The target is a heme-degrading domain-containing protein from Actinomycetes. Its binding site is built mostly from strands and loops, and combines hydrophobic side chains and accessible backbone groups with several charged residues.

Target sequence: MSDEDLPDFDRFDHDDAWRVGSALVEHCRAERLPVVIDITLGEQRVFHAALPGATADNDVWAERKAAVVRRFDRSSAAVAEHYGVDDRPEFYEVFALPRARFAVGEGAVPIRVRGAQVGVLAISGLETGGDHDLAVLGLRLPHGAGTDRA

The starting design is a helical minibinder of 69 residues: SREETRESFLELFREIFEIYEAAGGLLSYQQIVQIIHKRGLDPVIALFAEEFAESGRDALLEKLERYFR

Structure prediction before any mutation:
């Protein structure tokens, strides 16, 4: 899983976060996906939804995966792939990452505006690859594209 | 030279402000530091390191507006 499919936005503010989050909720409800969807911009949680079947543990995993995105400036999937981590405690020791705050695993992606990471979209609740693919889908859904109304 | 460093500093602050506006006014200190680091302007970071550490996002933006007048 690579970051090549992640968009680079000209703008991404509160209204964009709501549109992305809401579209993901509608998609995930239609598919009955038991996920947490979390969007932060800067230090603000600007969208959060927990769908039926998701738990408080999914909230914690979403936060820990997002921390990896903030630290490494790439998706948590790309970090996992690059460092070859399959539950390797050495990774956390080498980078001094407390496990209570960081988890290497796919499902969190950077939100980029003009090349800069300004936020994170994190998803938790699906099996291998599912969270990442859903996050990528969410950022690629129609989002102010081709409309002057945005 | 100091003039070249000053001009690079002003261009960086303009860029940060434009990104800040495009992101709904929500850049964090860590995100600003990452932008500066990726641009390779570590001497600029050092010049304002204490101020970044003390002031937070709002004070950085006030400083940026002052420098861009």
């Amino acid at each position: 899983m690579s970051d090549e499919d992640l968009p680079d936005f000209d703008r991404f503010d509160h209204d964009d976060a709501w549109r992305v989050g809401s579209a993901l909720v509608e998609h995930c409800r239609a598919e009955r996906l038991p996920v947490v969807i979390d969007i932060t911009l800067g230090e603000q949680r600007v969208f959060h939804a927990a769908l039926p079947g998701a738990t408080a543990d999914n909230d914690v995993w979403a936060e820990r995966k997002a921390a990896v995105v903030r630290r490494f400036d790439r998706s948590s999937a790309a970090v996992a792939e690059h460092y070859g981590v399959d539950d390797r405690p050495e990774f956390y020791e080498v980078f001094a990452l407390p496990r209570a705050r960081f988890a290497v695993g796919e499902g969190a992606v950077p939100i980029r505006v003009r090349g800069a990471q300004v936020g994170v979209l994190a998803i938790s609740g699906l099996e291998t690859g599912g969270d990442h693919d859903l996050a990528v889908l969410g950022l690629r859904l129609p989002h102010g594209a081709g409309t002057d109304r945005a | 030279s100091r003039e070249e460093t000053r001009e690079s500093f002003l261009e960086l602050f303009r860029e940060i402000f434009e990104i800040y506006e495009a992101a709904g006014g929500l850049l964090s200190y860590q995100q600003i530091v990452q932008i500066i680091h990726k641009r390779g302007l570590d001497p600029v970071i050092a010049l304002f390191a204490e101020e970044f550490a003390e002031s937070g996002r709002d004070a950085l933006l006030e400083k940026l507006e002052r420098y861009f007048r």

Every structure and outcome here is a computer prediction, and nothing has been measured.

From binder helix 1, I19 rests on target R114 and A116, A23 meets target V118, and A22 lies against target R11 while sharing a backbone hydrogen bond with target F12. The binder loop that follows lays L26, L27 and S28 across the site. Helix 2 adds hydrogen bonds from Q30, Q31 and Q34 to the target backbone, along with contacts from I35 and K38. Mutations always refer to the binder, and each variant is made from and compared with the baseline, the best design so far.

We begin in helix 1 with E21M, which leaves predicted affinity about the same. The glutamate only grazes target R11, and methionine finds no lasting partner, so there seems to be little to lose or gain. E21 stays.

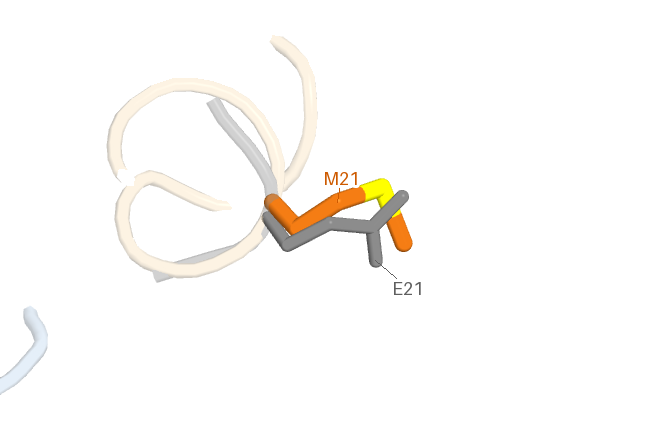
The E21M site, with the old side chain in gray and the new in orange; target residues, blue in other close-ups, are too distant to be drawn. Here and below, any dashes link polar atoms that lie close in one sampled model; the text counts only contacts that most of the models share.

L26H, in the loop, also makes no appreciable difference to predicted binding. Leucine lies against target H14, L41 and Q44 and shares a backbone hydrogen bond with target G42. Histidine keeps the packing and trades that bond for others to target H14, Q44 and the L41 backbone. Polar groups must shed water to form such bonds, which may cancel the benefit. The baseline is unchanged.

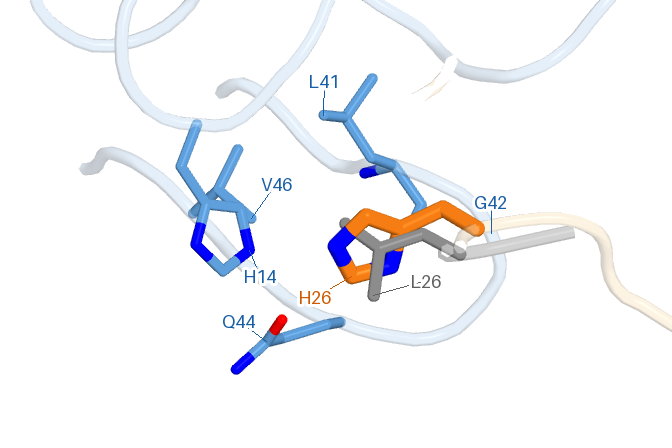
L26H beside target H14, L41, G42 and Q44.

With Q31N in helix 2, predicted affinity rises. Glutamine touches target Q117 and V118 and hydrogen-bonds to the backbone of V118. Asparagine, one methylene shorter, still touches V118 but bonds to the backbone of Q117. Since the amide group is the same, the gain probably comes from a reach better matched to this strand. N31 joins the baseline.

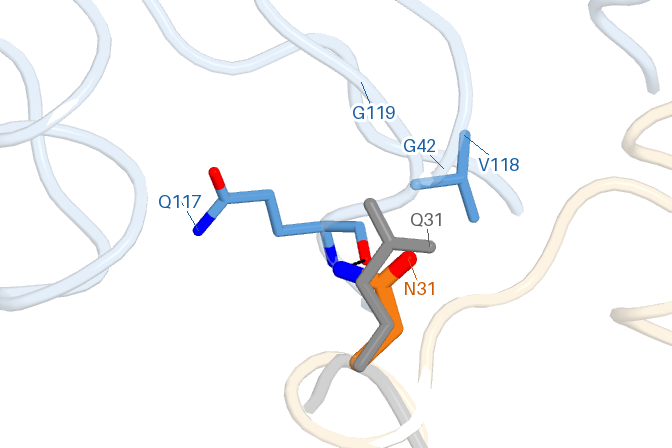
Q31N with target G42, Q117, V118 and G119.

Combining I19Y and A23R is predicted to impair binding severely. In the baseline, these helix 1 residues make hydrophobic contacts with target A116 and V118, respectively. The variant cannot be placed reliably on the target, so it has no new contacts to read. Larger, more polar side chains may not fit this face, though either mutation could be responsible. Both are discarded.

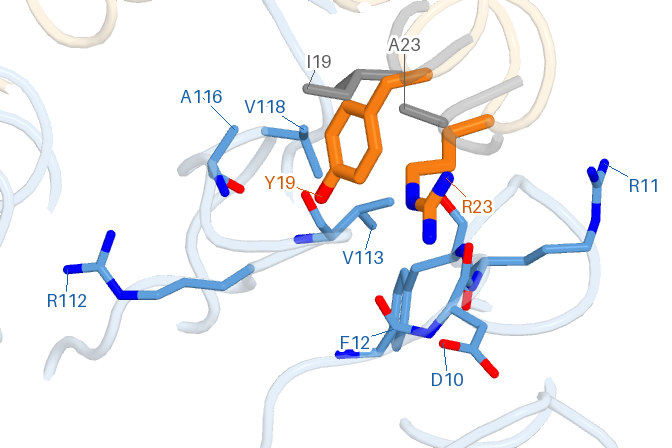
I19Y and A23R laid onto the baseline pose, near target F12, V113, A116 and V118.

When A22K is paired with I35F, predicted affinity falls sharply. Beforehand, A22 sits against target R11 and bonds to the F12 backbone, while I35 in helix 2 covers target A116. Afterward, no dependable binding arrangement emerges. Lysine brings positive charge near target arginines and phenylalanine may crowd A116, but the effects cannot be separated. Neither is kept.

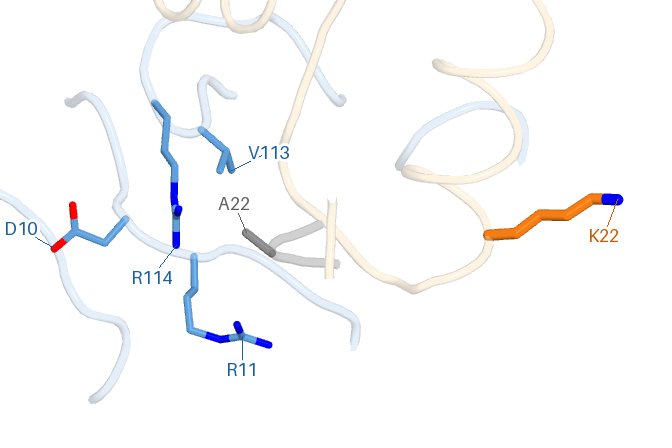
A22K superimposed on the baseline pose, with target D10, R11, V113 and R114.

The variant carrying I19M and A22Y likewise suffers a large loss of predicted affinity and is dropped. The baseline contacts of I19 with target A116, and of A22 with target R11 and F12, give way to an uncertain pose. Methionine is still hydrophobic, so the cause may be the loss of isoleucine's branched shape, the added tyrosine ring, or both.

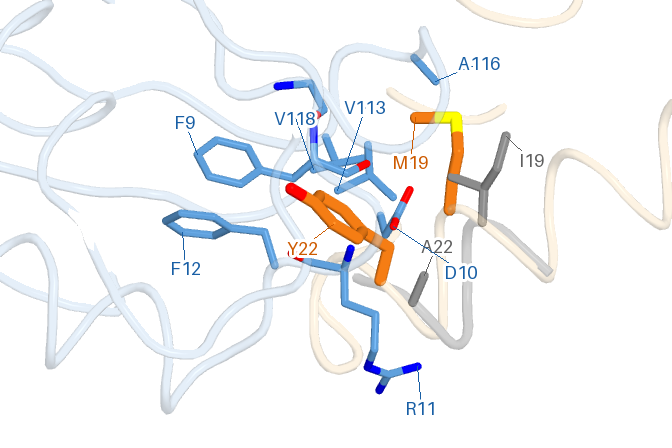
A22Y and I19M overlaid on the baseline pose, near target R11, F12, V113 and A116.

R6K has essentially no effect on predicted binding. Neither side chain at this helix 1 position holds a contact with the target, and the charge is conserved. Elsewhere, binder I19 picks up a contact with target R114, without evident benefit. R6 remains.

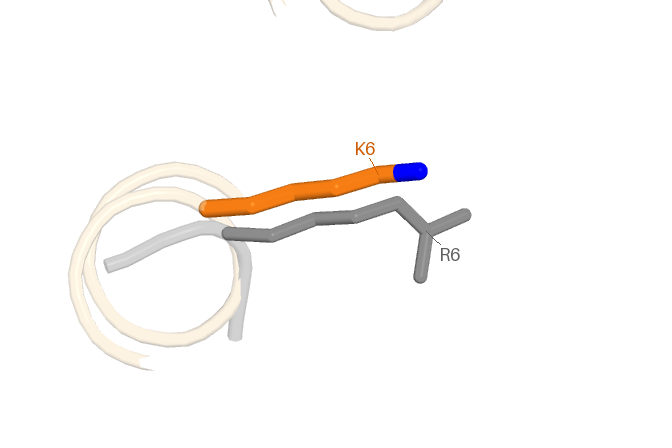
R6K, with no target residue near enough to draw.

Together, L26T and L41Y are predicted to improve binding. Threonine at binder position 26 touches only target L41, giving up leucine's contacts with target H14 and Q44 and its backbone bond to G42. The binder's own residue 41, in a later loop, has no steady target contact as leucine or tyrosine. Binder I19 gains contact with target R114, but it also does so with R6K, so the contacts offer no clear explanation. Both mutations are carried forward, with the credit unassigned.

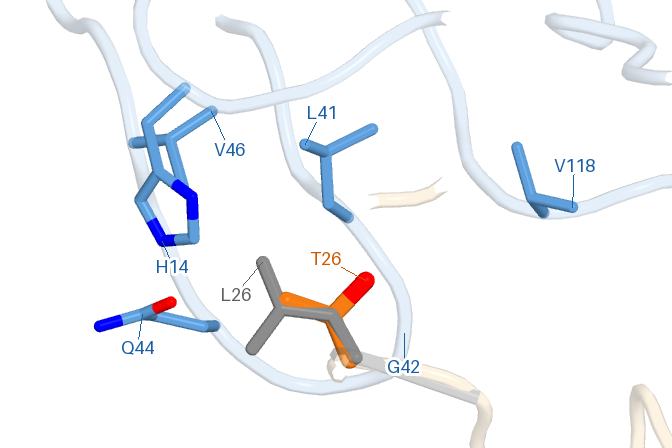
L26T among target H14, L41, G42, Q44 and V118.

Predicted affinity falls with the pair T26I and Q34M. Isoleucine keeps the contact with target L41 and adds one with H14. In helix 2, Q34 leans on target D73 and hydrogen-bonds to target Q117 and the R70 backbone, whereas methionine retains only the D73 contact. Losing the amide's bonds is a plausible cause, although the isoleucine may contribute. The baseline stands.

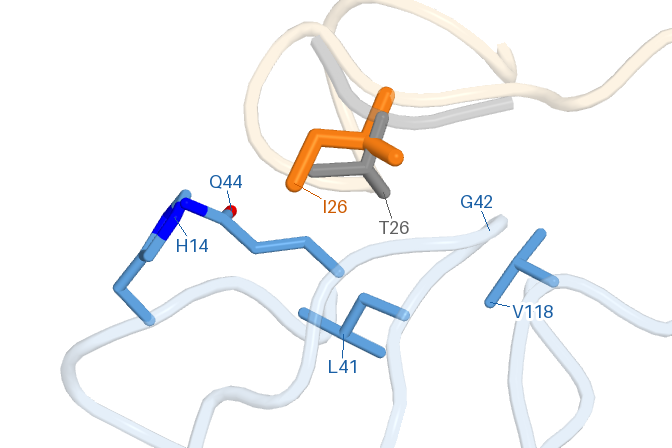
T26I with target H14, L41, G42, Q44 and V118.

T26N on its own leaves predicted affinity roughly level. Asparagine touches target L41 as threonine does and adds a hydrogen bond to target Q44. As with histidine, extra hydrogen bonding from this position brings no clear advantage, and T26 is retained.

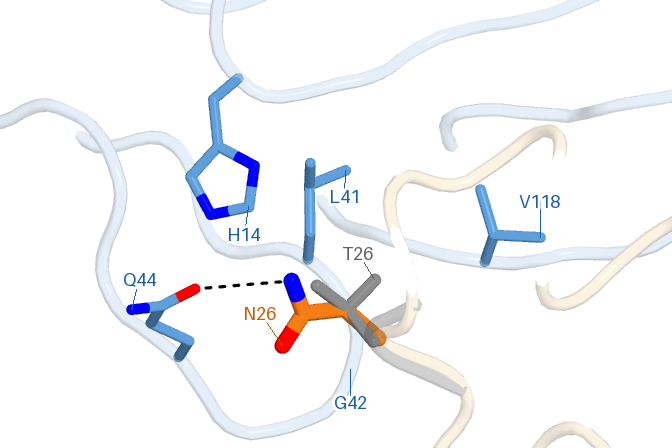
T26N facing target H14, L41, G42, Q44 and V118.

I45L in helix 3 and L64I in helix 4 jointly raise predicted affinity. Neither position engages the target before or after, so interface contacts do not account for the gain. Exchanging these isomers might adjust how the binder's own helices fit together. Both enter the baseline.

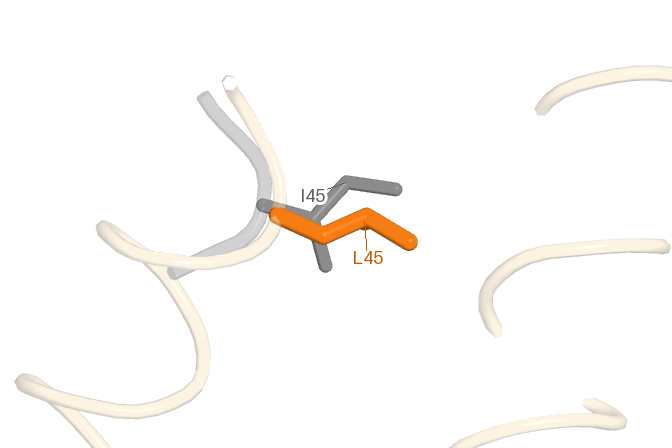
I45L, too far from the target for any of its residues to appear.

E21D is predicted to improve binding and is adopted. Aspartate, like the glutamate before it, only brushes target R11. The shorter side chain may position its negative charge more favorably, but this is tentative, since the contact is unchanged and removing the charge with methionine makes little difference.

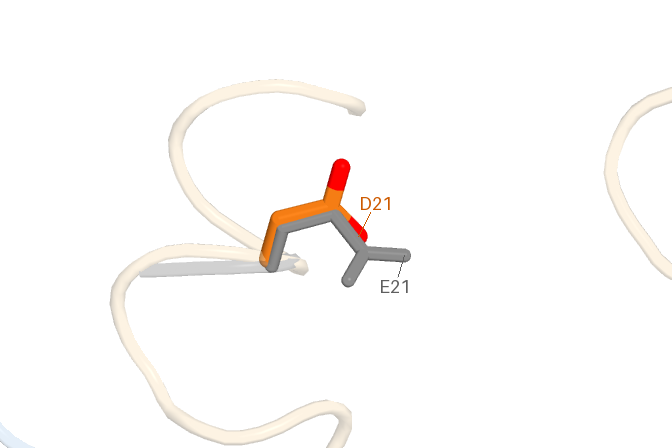
E21D, with no target residue within drawing distance.

With D42N, predicted affinity holds steady. This binder loop residue has no persistent target contact as an acid or as an amide, suggesting that its charge matters little to the interface. D42 is left in place.

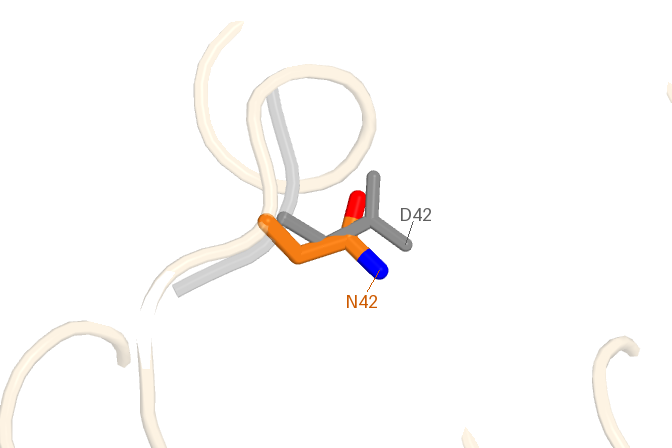
D42N, with no target residue close enough to show.

R6K, tried again on the current baseline, is once more neutral for predicted binding. Arginine and lysine both remain without a steady target partner, and the mutation is not taken up.

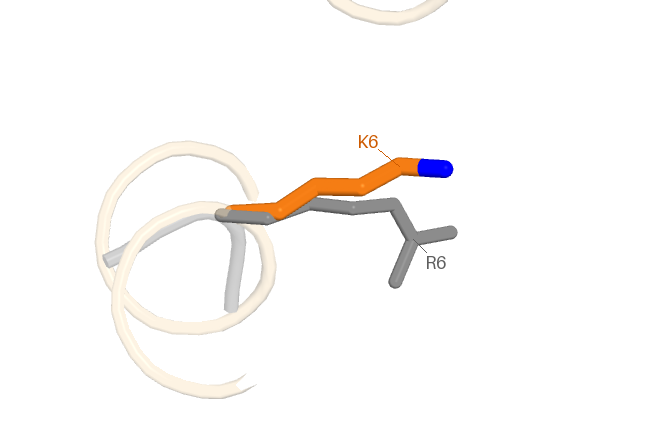
R6K again, with no target residue in range.

N31W causes a steep fall in predicted affinity. Asparagine bonds to the backbone of target Q117 and nestles against V118, whereas the tryptophan variant has no trustworthy placement. A position that favors asparagine over glutamine probably has little room for an indole ring, which also lacks the amide's bonding geometry. N31 stays.

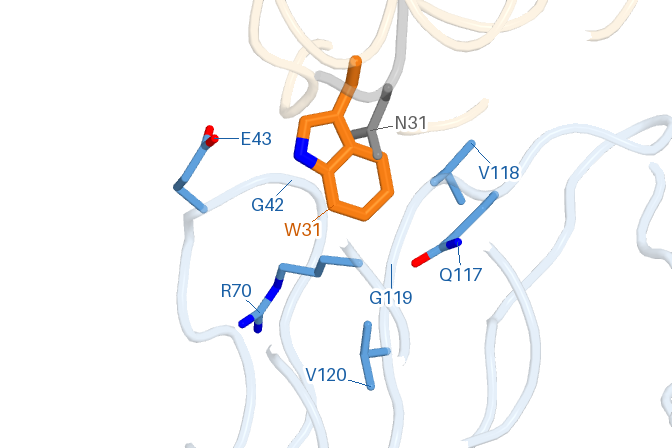
N31W with target G42, E43, R70, Q117 and V118.

G24I with Q34L is predicted to impair binding greatly. In the baseline, loop residue G24 skims target F12, D13 and H14, and Q34 bonds to target R70 and Q117. The variant's position on the target is unresolved. Isoleucine could crowd the target or strain a turn suited to glycine, and a leucine side chain cannot make glutamine's hydrogen bonds. Either might explain the loss, and both are rejected.

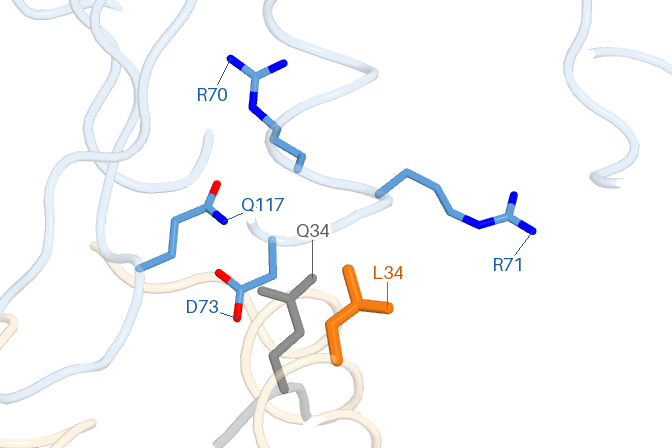
Q34L beside target R70, R71, D73 and Q117.

For A22W with T26V, predicted affinity falls. Tryptophan preserves alanine's contact with target R11 and its backbone bond to F12. It also reaches target R114, while binder I19 loses its contact there. Valine keeps threonine's contact with target L41 and adds H14. The ring may displace I19 from R114, though valine could share the blame. A defined pose survives, so bulk at position 22 alone is unlikely to explain the larger losses in the lysine and tyrosine variants. Neither mutation is kept.

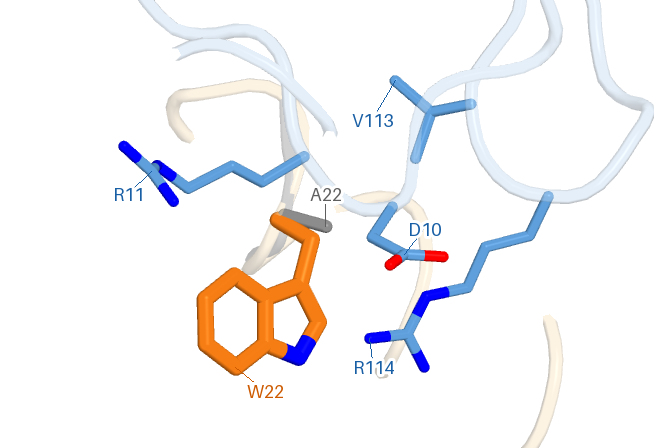
A22W with target D10, R11, V113 and R114.

A46E and A53L, both in helix 3, bring a rise in predicted affinity and pass into the baseline. Neither the alanines nor their replacements make steady target contacts. An indirect effect on the binder's fold or overall charge is possible, but the contacts cannot tell us.

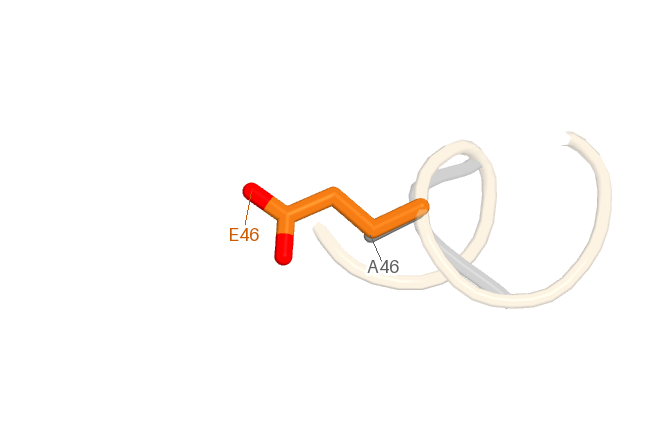
A46E, with no target residue close enough to be included.

Introducing I19F and A23M lowers predicted affinity drastically. The baseline has I19 against target R114 and A116 and A23 against target V118, but the variant yields no credible complex. Both replacements are hydrophobic, which points to size or shape as the difficulty at one or both positions. The variant is set aside.

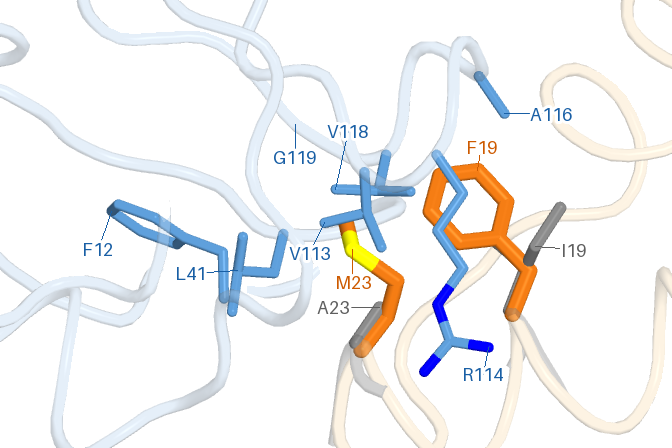
I19F and A23M laid onto the baseline pose, near target F12, R114, A116 and V118.

The best design overall carries E21D, L26T, Q31N, L41Y, I45L, A46E, A53L and L64I. Its predicted binding is far better than that of the starting design, and its interface is modelled with confidence.

Final sequence: SREETRESFLELFREIFEIYDAAGGTLSYQNIVQIIHKRGYDPVLELFAEEFLESGRDALLEKIERYFR

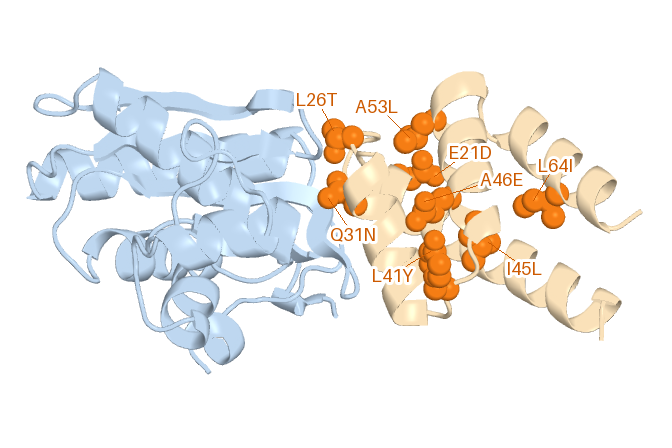
The whole final complex, with the target in pale blue, the binder in pale orange and side chains that differ from the start as orange spheres.

For this target, the predictions favor compact hydrophobic side chains against its A116 and V118. Binder I19 and I35 cover the former, A23 and L27 cover the latter, and A22 lies close enough to bond with the backbone of target F12. Every variant that replaces I19, A22, A23, G24 or I35 loses predicted affinity. All of these are double mutants, so the warning against bulkier or reshaped side chains applies to the group more firmly than to any one position.

Along helix 2, the predictions favor amides that reach the target backbone. The clearest case is position 31, where asparagine outperforms glutamine and tryptophan is to be avoided. Binder Q30 and Q34 bond to the backbone of target R70, and both variants with a hydrophobic residue at 34 fare worse, each alongside another mutation. Salt bridges from binder E18 to target R114 and from binder K38 to target D73 also feature in the final model, though no variant tests them.

In the loop, a small polar residue at binder position 26, threonine or asparagine, is enough to meet target L41, and wider contact there shows no predicted benefit. At the edge of the site, the predictions prefer aspartate at binder position 21. They also reward some changes away from the interface, in helices 3 and 4, which leave the close-fitting hydrophobic residues and backbone-binding amides in place.